Side-chain edits to a minibinder against Pontibacterium TusC

Target, sulfurtransferase complex subunit TusC: MPDKKKVLIINRRAPYGRSNARDSLDVALTCGVFEMPISILFADDGVFQLIGNHQAGDIGQKNLSANLAALPMYDIDQLFVCTESLNTHGLTFDSLEHSATQLDQTAIQQLIQDHDVVLTF

Starting binder, 63 residues: SREEGLRALEKALKNPKGDYRKNREKIVEVAKSMSEDEFVSELRKAGISPAEAAAIYVILLAQ

Structure prediction before any mutation:
Amino acid sequence: MPDKKKVLIINRRAPYGRSNARDSLDVALTCGVFEMPISILFADDGVFQLIGNHQAGDIGQKNLSANLAALPMYDIDQLFVCTESLNTHGLTFDSLEHSATQLDQTAIQQLIQDHDVVLTF
Amino acid sequence: SREEGLRALEKALKNPKGDYRKNREKIVEVAKSMSEDEFVSELRKAGISPAEAAAIYVILLAQ
């Protein structure tokens, strides 16, 4: 079998307002449909996509959180979060509602180098 | 045909749990037969944002 191209999606925007987070999710699911290996990195304001809807009541965040939780059912389970971005926003890893692996800047550079297609939202 | 390939793609995007392995080659062929602008224009008719459509085009051409 020919080797599949590996896709990295970098989410840099918060889930509020514009459609960036939803667009990114749809692209990730498309990768799953075509059985392409995919990783998703949350960095900058994108780390807010990993915050659950515990007390927020934001309907848009609630829908995104549910969709992110469903990703492993589509065999999309390589999720990563930038440690520096969490620290910058005063967020703790334990506050995240979704399983992700923390990466420092060196590990992020390696992650990017390990993928053939890098898409930023 | 182009129209058949585009419909298969739209169906896959709306139902990601479906088995679209049979249509994969047709979908890729359609994307490769179009410029990015043409592809984005067609997917916008199906309600897909330009940013999402452009990313899907890149993914399909990477096949």
């Amino acid at each position: 079998m020919p080797d599949k191209k590996k896709v990295l999606i970098i989410n840099r925007r918060a889930p509020y307002g514009r459609s960036n987070a939803r667009d990114s999710l749809d692209v990730a699911l498309t990768c799953g449909v075509f059985e392409m290996p995919i990783s998703i990195l949350f960095a900058d304001d994108g780390v807010f996509q990993l915050i659950g809807n515990h007390q927020a009541g934001d309907i848009g965040q609630k829908n995104l959180s549910a969709n992110l939780a469903a990703l492993p059912m589509y065999d999309i389970d390589q999720l990563f979060v930038c440690t520096e971005s969490l620290n910058t926003h005063g967020l703790t890893f334990d506050s995240l509602e979704h399983s992700a692996t923390q990466l420092d800047q060196t590990a992020i550079q390696q992650l990017i180098q390990d993928h053939d297609v890098v898409l930023t939202f | 045909s182009r129209e058949e390939g585009l419909r298969a793609l739209e169906k896959a995007l709306k139902n990601p749990k479906g088995d679209y392995r049979k249509n994969r080659e047709k979908i890729v062929e359609v994307a490769k037969s179009m410029s990015e602008d043409e592809f984005v224009s067609e997917l916008r008719k199906a309600g897909i944002s330009p940013a999402e459509a452009a990313a899907i085009y890149v993914i399909l051409l990477a096949q």

The target site has a helical face running from polar Ser19, Asn20, Asp23 and Asp26 to Val27, Thr30, Cys31, Val33 and Phe34. Beside it lie the hydrophobic strand residues Val7, Val117, Leu119 and Phe121, and loop residues Lys5, Glu35 and Met36. The binder approaches with its first, second and fourth helices. All structures and binding effects described here are computed, and none is measured. Each round edits the best binder so far, called the template.

1. Asparagine goes in place of Gln63, the binder's last residue, which only grazes the target's Phe34 and Met36. By the model's reckoning, the variant binds about as well as the template. Asn63 brushes the same residues and the target's Lys4, so shortening this peripheral amide seems to matter little. The template stays.

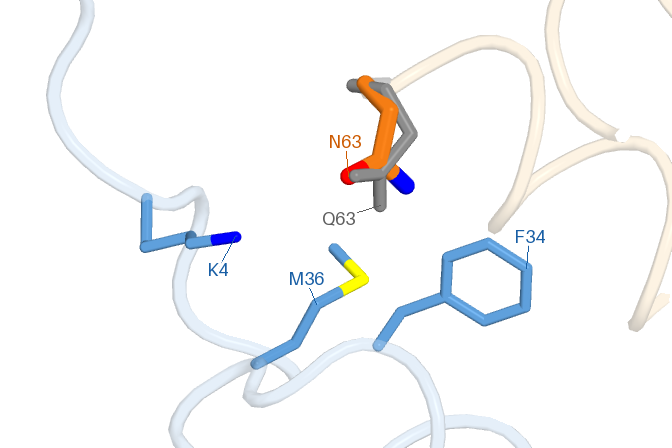
Asparagine in place of Gln63 near target Lys4, Phe34 and Met36, with the old side chain gray, the new one orange and target residues blue. Throughout, dashed lines are the polar contacts of just the one model drawn; the description keeps to bonds found in a majority of the models.

2. Tyrosine goes in place of Glu52, which lies in the fourth helix against the target's Asp23 and Asp26. As a result, predicted affinity rises. Tyr52 packs against the target's Asp26 and Val27 and hydrogen-bonds to Thr30, while binder residues 20, 56 and 59 gain contact with Phe34 and contacts with target Tyr74 lapse. The gain probably comes from relieving repulsion between acids and adding a ring that packs. The edit enters the template.

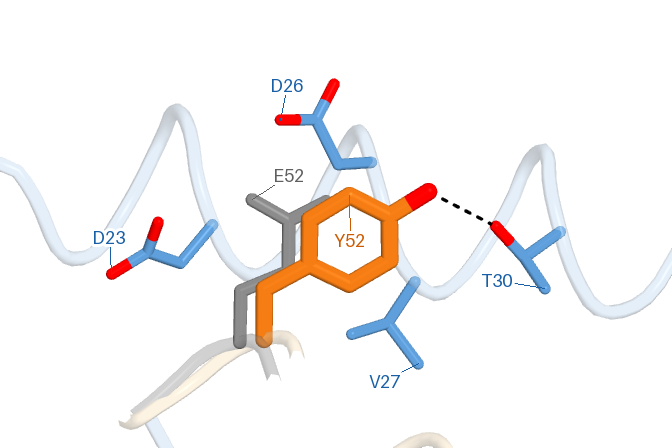
Tyrosine in place of Glu52, with target Asp23, Asp26, Val27 and Thr30.

3. Tyrosine goes in place of Leu9, which touches the target's Phe34 from the first helix, and threonine in place of Ala55, which rests on its Val27. Relative to the template, the predicted interaction is far weaker. No reliable bound arrangement emerges. Either larger, more polar side chain could crowd its hydrophobic surroundings, and neither is kept.

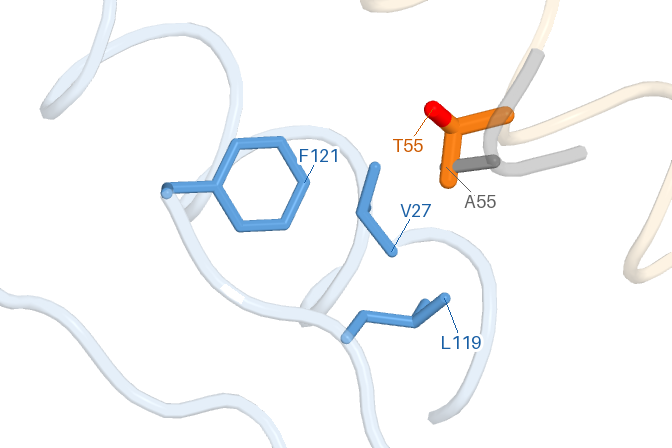
Threonine in place of Ala55, with target Val27, Leu119 and Phe121.

4. Serine goes in place of Leu13, proline in place of Tyr52 and glutamine in place of Val58. The old residues contact, respectively, the target's Thr30, its Asp26, Val27 and Thr30, and its Leu119. The variant loses much of its predicted affinity and cannot be placed with confidence. Proline may distort the fourth helix, and the other edits remove nonpolar surface, but their shares are unknown. All are dropped.

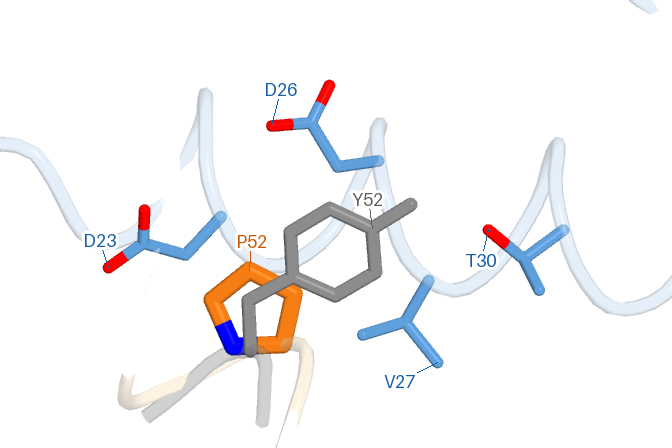
Proline in place of Tyr52, with target Asp23, Asp26, Val27 and Thr30.

5. Aspartate goes in place of Pro16, a loop residue skimming the target's Val33, and phenylalanine in place of Tyr20, which lies on its Val33 and Phe34. In short, the model expects better binding. Asp16 has no persistent target contact, while Phe20 packs against Thr30 and Phe34. The binder's Lys17 gains a salt bridge to target Asp26, although Arg21 loses its bridge to Glu35, and Leu13 and Tyr52 lose contacts with Thr30. A ring without a hydroxyl may suit this nonpolar patch, but the loop edit could also contribute. Both are carried forward.

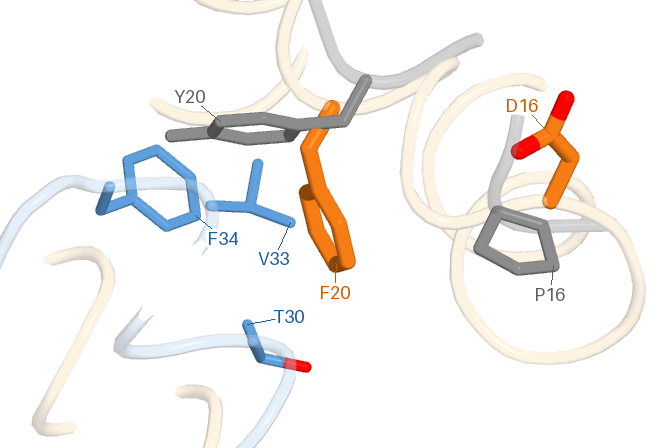
Phenylalanine in place of Tyr20 and aspartate in place of Pro16, with target Thr30, Val33 and Phe34, the old binder laid onto the new pose.

6. Arginine goes in place of Ala51, which scarcely reaches the target's Phe121, and leucine in place of Ile59, which touches its Cys31. The computed outcome is a more stable complex. Arg51 forms a salt bridge with the target's Asp23, hydrogen-bonds to Ser19 and packs against Asn20 and Phe121. Leu59 meets the target's Val7, Cys31, Phe34, Met36 and Leu119, and the binder's Leu9 and Leu13 settle on Phe34, while the Lys17 bridge disappears. Charge pairing and a better-filled hydrophobic pocket are both plausible causes. Both edits join the template.

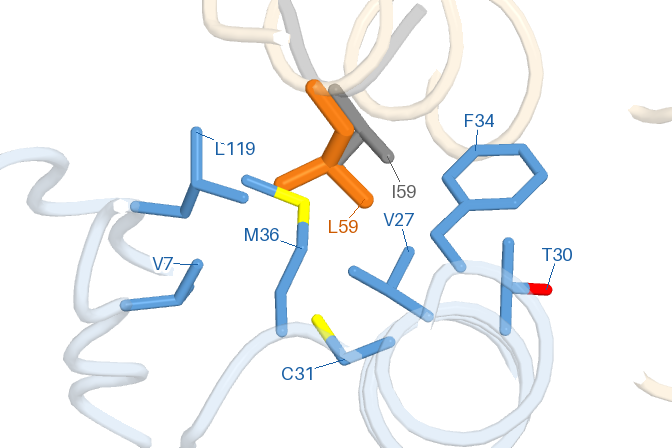
Leucine in place of Ile59, with target Val7, Val27, Thr30, Cys31, Phe34, Met36 and Leu119.

7. Glutamate goes in place of both Lys22, in the second helix, and Asp37, in the third; neither has a lasting target contact. The model rates the variant about level with the template. The new residues also stay clear of the target, which probably explains why even a charge reversal is tolerated. Neither is retained.

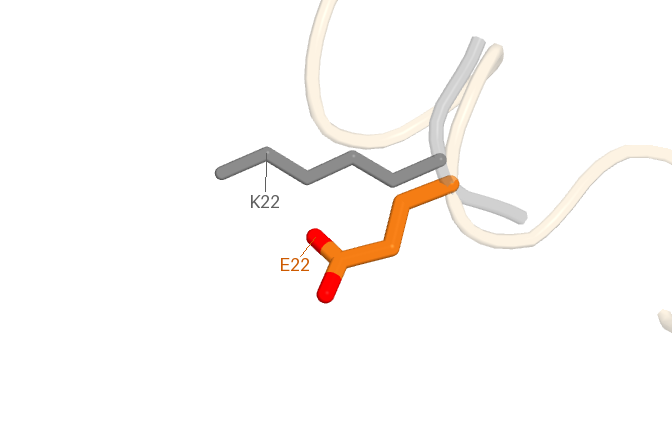
Glutamate in place of Lys22, with no target residue close enough to draw.

8. Isoleucine goes in place of Val58, which packs against Leu119 on a target strand. Predicted affinity is essentially neither gained nor lost. Ile58 touches the same residue, so its extra carbon apparently adds little. The template keeps valine.

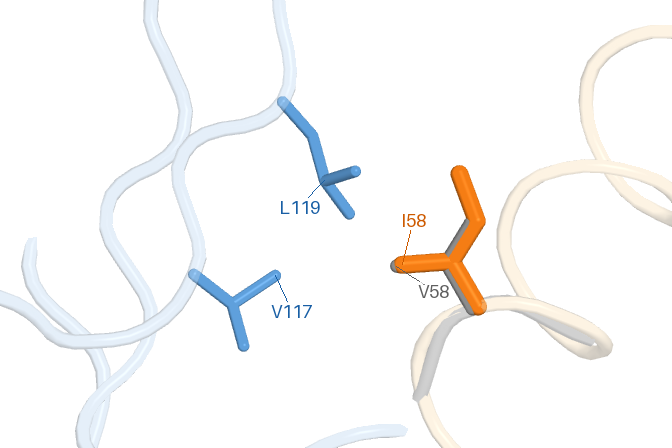
Isoleucine in place of Val58, with target Val117 and Leu119.

9. Valine goes in place of Asp19, arginine in place of Lys32 and isoleucine in place of Val58. The first two sit in the second helix without steady target contacts, and Val58 touches the target's Leu119. Relative to the template, the modelled interaction is stronger. The contacts are unchanged and do not explain this. Since Ile58 alone is neutral in round 8, the other edits probably contribute, perhaps through the binder's fold or net charge. All three are adopted.

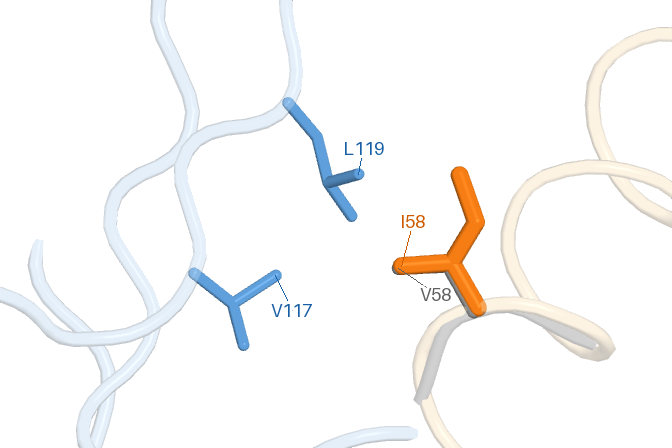
Isoleucine in place of Val58, beside target Val117 and Leu119.

10. Asparagine goes in place of Asp16, lysine in place of Phe20 and leucine in place of Ile58. Asp16 grazes the target's Val33, Phe20 covers its Val33 and Phe34, and Ile58 meets its Leu119. The variant is predicted to lose affinity sharply, and its position on the target is uncertain. Trading an aromatic ring for a charge on a hydrophobic patch is the likeliest cause, though it is not isolated. The template stands.

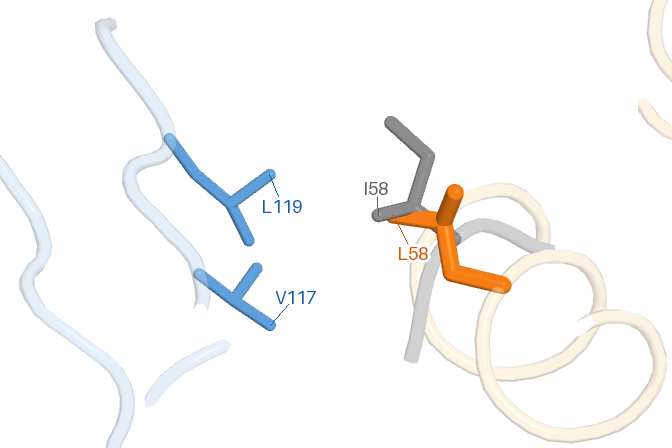
Leucine in place of Ile58, with target Val117 and Leu119, the variant laid onto the earlier design's pose.

11. Phenylalanine goes in place of Ala55, which sits on the target's Val27, and threonine in place of Ala62, which lightly touches its Lys5, Met36 and Val117. In brief, much worse binding is expected. Phe55 reaches the target's Val27, Leu119 and Phe121, and Thr62 packs more fully against its neighbours. However, binder Leu13 leaves Thr30, Arg21 loses packing on Glu35, and Ser49 loses its hydrogen bond to Asp23. Added bulk may wedge the partners apart, consistent with round 3, though neither round tests position 55 alone. Both edits are discarded.

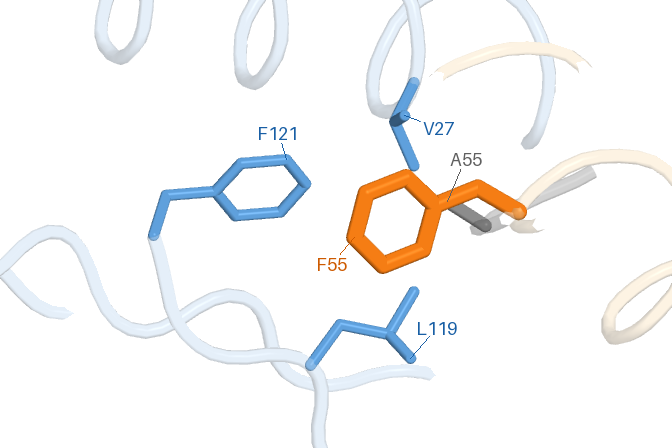
Phenylalanine in place of Ala55, with target Val27, Leu119 and Phe121.

12. Glutamate goes in place of Arg51, which engages the target's Ser19, Asn20, Asp23 and Phe121, and methionine in place of Ile58, which touches its Leu119. The computed complex is greatly destabilized. Glu51 keeps only a glancing contact with Phe121, Met58 still meets Leu119, and binder Leu13 slips off Phe34. An acid near the target's Asp23 is probably repelled, although methionine may share the cost. Neither is kept.

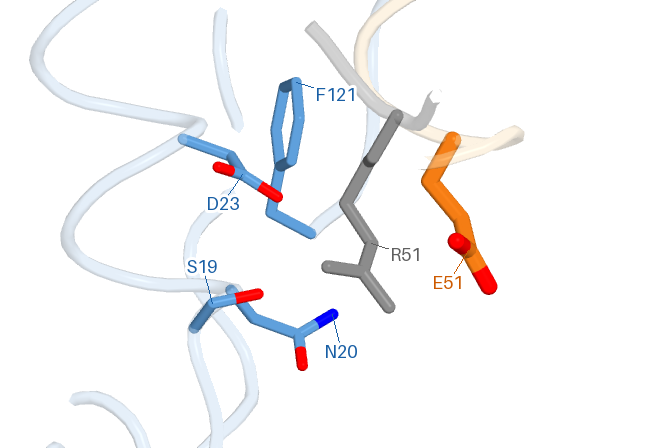
Glutamate in place of Arg51, with target Ser19, Asn20, Asp23 and Phe121.

13. Asparagine goes in place of Leu13, which packs from the first helix against the target's Thr30 and Phe34. By the model's reckoning, the variant is a far weaker binder. Asn13 hardly reaches either residue, and a new contact between binder Ile56 and Thr30 does not compensate. A short polar amide seems a poor substitute for leucine's nonpolar tip. Leu13 stays.

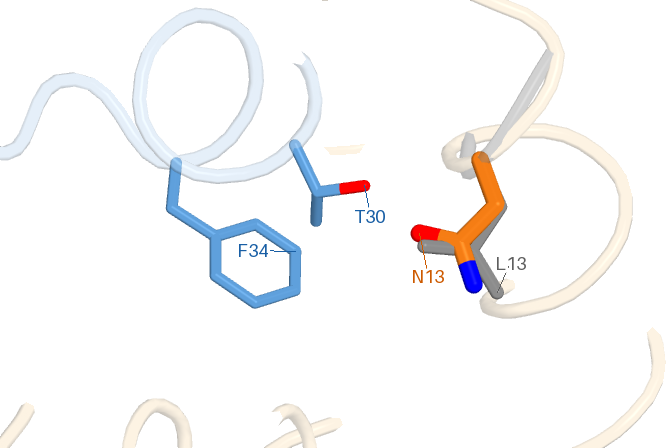
Asparagine in place of Leu13, with target Thr30 and Phe34.

14. Phenylalanine goes in place of Asp16, at the fringe of the target's Val33, and leucine in place of Ile56, which contacts its Phe34. With these edits, predicted affinity falls. Phe16 merely brushes the target's Val33 and Tyr74, and Leu56 touches both Thr30 and Phe34. The binder's Arg24 comes near the like-charged target Lys4, but the contacts give no clear explanation. The template is unchanged.

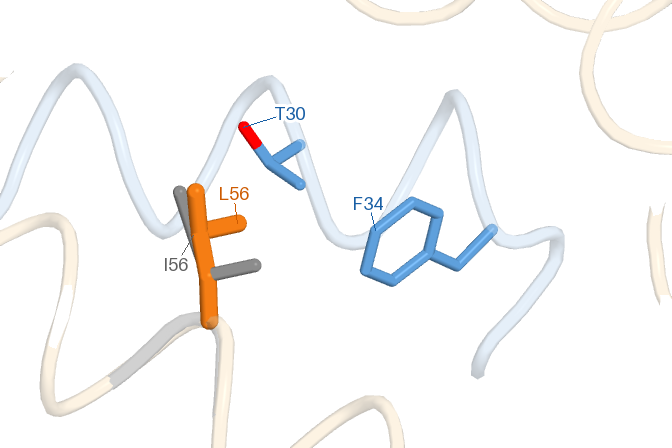
Leucine in place of Ile56, with target Thr30 and Phe34.

15. Valine goes in place of Arg51, the partner of the target's Ser19, Asn20, Asp23 and Phe121. Relative to the template, the predicted interaction is about equally strong. Val51 packs against Asp23 and Phe121, and binder Gln63 gains a hydrogen bond to the backbone of target Phe34. The salt bridge thus appears dispensable, suggesting that Leu59 matters in round 6 and that round 12 reflects more than the loss of arginine. Arg51 remains.

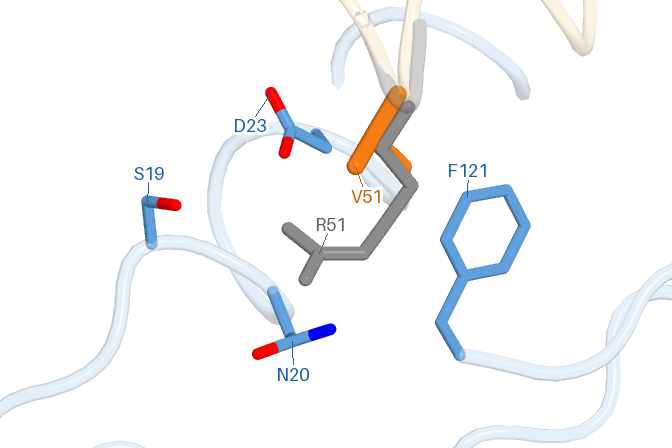
Valine in place of Arg51, with target Ser19, Asn20, Asp23 and Phe121.

16. Arginine goes in place of Leu13, which contacts the target's Thr30 and Phe34, and tyrosine in place of Phe20, which contacts its Val33 and Phe34. The variant loses affinity in the model. Tyr20 keeps those contacts, but Arg13 only skims Thr30 and Val33, and binder Tyr52 and Ile56 now pack against Thr30. Lost leucine packing is a likely cause, with the hydroxyl possibly contributing. Both edits are set aside.

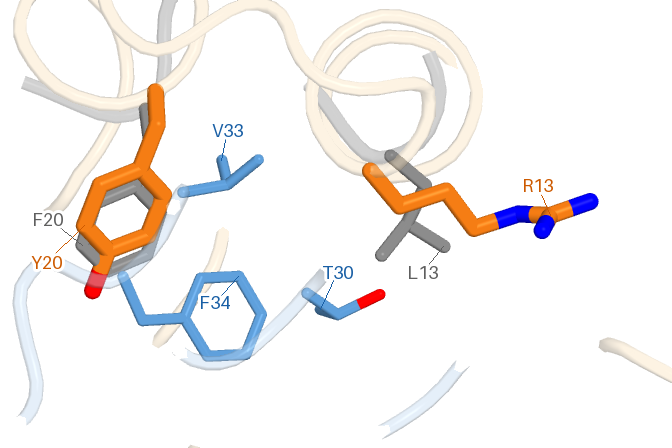
Tyrosine in place of Phe20 and arginine in place of Leu13, with target Thr30, Val33 and Phe34.

17. Phenylalanine goes in place of Leu13, again the neighbour of the target's Thr30 and Phe34. Put briefly, far worse binding is predicted. Phe13 makes only slight contact with Thr30 and none with Phe34. Hydrophobicity alone appears insufficient, and the rigid ring may not fit where branched leucine does. The template keeps leucine.

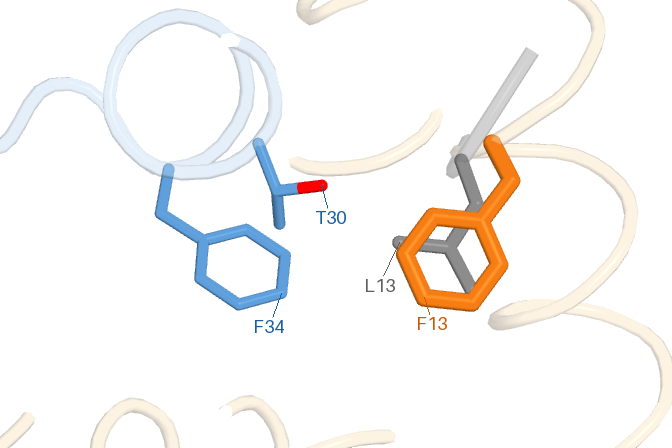
Phenylalanine in place of Leu13, with target Thr30 and Phe34.

18. Asparagine goes in place of Leu13 and tyrosine in place of Leu60; both leucines touch the target's Phe34, and Leu13 also its Thr30. The modelled outcome is a strongly destabilized complex, with no dependable placement of the binder. Asn13 is already very costly alone in round 13, so the effect of Tyr60 cannot be judged. Neither is adopted.

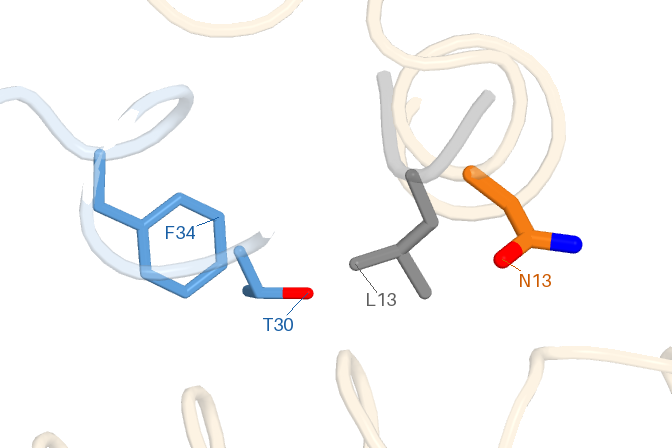
Asparagine in place of Leu13, with target Thr30 and Phe34, the variant laid onto the earlier design's pose.

19. Tyrosine goes in place of Phe20, lysine in place of Arg21 and aspartate in place of Ala62. Phe20 lies on the target's Val33 and Phe34, Arg21 forms a salt bridge with its Glu35, and Ala62 grazes its Lys5, Met36 and Val117. The model judges the variant a weaker binder. Tyr20 preserves the ring's contacts, but Lys21 loses the bridge, Asp62 presses against nonpolar Val117, and binder Leu13 leaves Phe34. Any of these could contribute, and the template is retained.

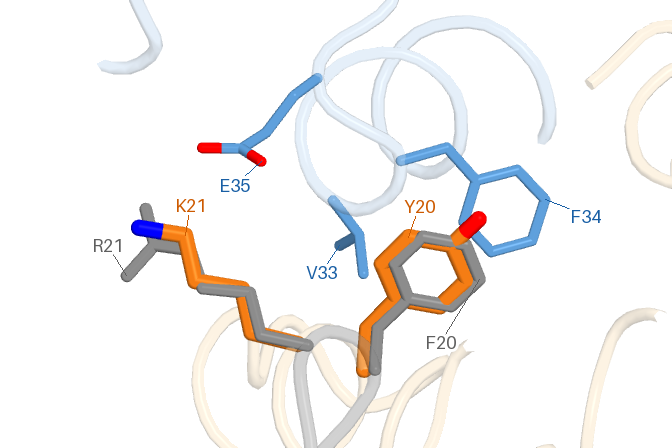
Tyrosine in place of Phe20 and lysine in place of Arg21, with target Val33, Phe34 and Glu35.

The best design is the template from round 9, carrying Asp16, Val19, Phe20, Arg32, Arg51, Tyr52, Ile58 and Leu59. It is predicted to bind far better than the starting binder, with a confidently modelled interface.

Final binder: SREEGLRALEKALKNDKGVFRKNREKIVEVARSMSEDEFVSELRKAGISPRYAAAIYILLLAQ

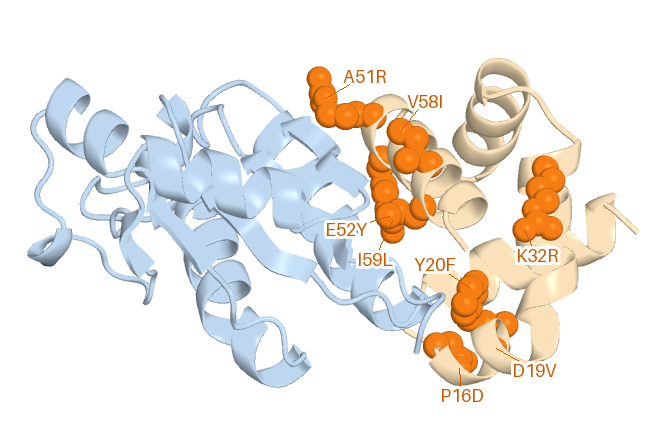
The final complex, with the target pale blue, the binder pale orange and side chains that differ from the start as orange spheres.

The predictions favor a close-fitting hydrophobic surround for the target's Phe34, supplied by binder Leu9, Leu13, Phe20, Ile56, Leu59 and Leu60. Leucine at 13 has the clearest support, since both asparagine and phenylalanine are very costly alone. Leu59 reaches into the pocket beside target Cys31, Met36 and Leu119, while valine or isoleucine at 58 suits Leu119. Small alanines at 55 and 62 appear preferable, though that evidence comes only from combined edits.

Near the target's Asp23 and Asp26, the predictions favor tyrosine at binder position 52 and accept arginine or valine at 51. Binder Ser49 hydrogen-bonds to Asp23, and Arg21 pairs with target Glu35 at the other end of the site. The features to avoid, by these predictions, are acids facing the target's aspartates, charged or small polar residues on its hydrophobic patch, and probably extra bulk at 55 or proline within the fourth helix.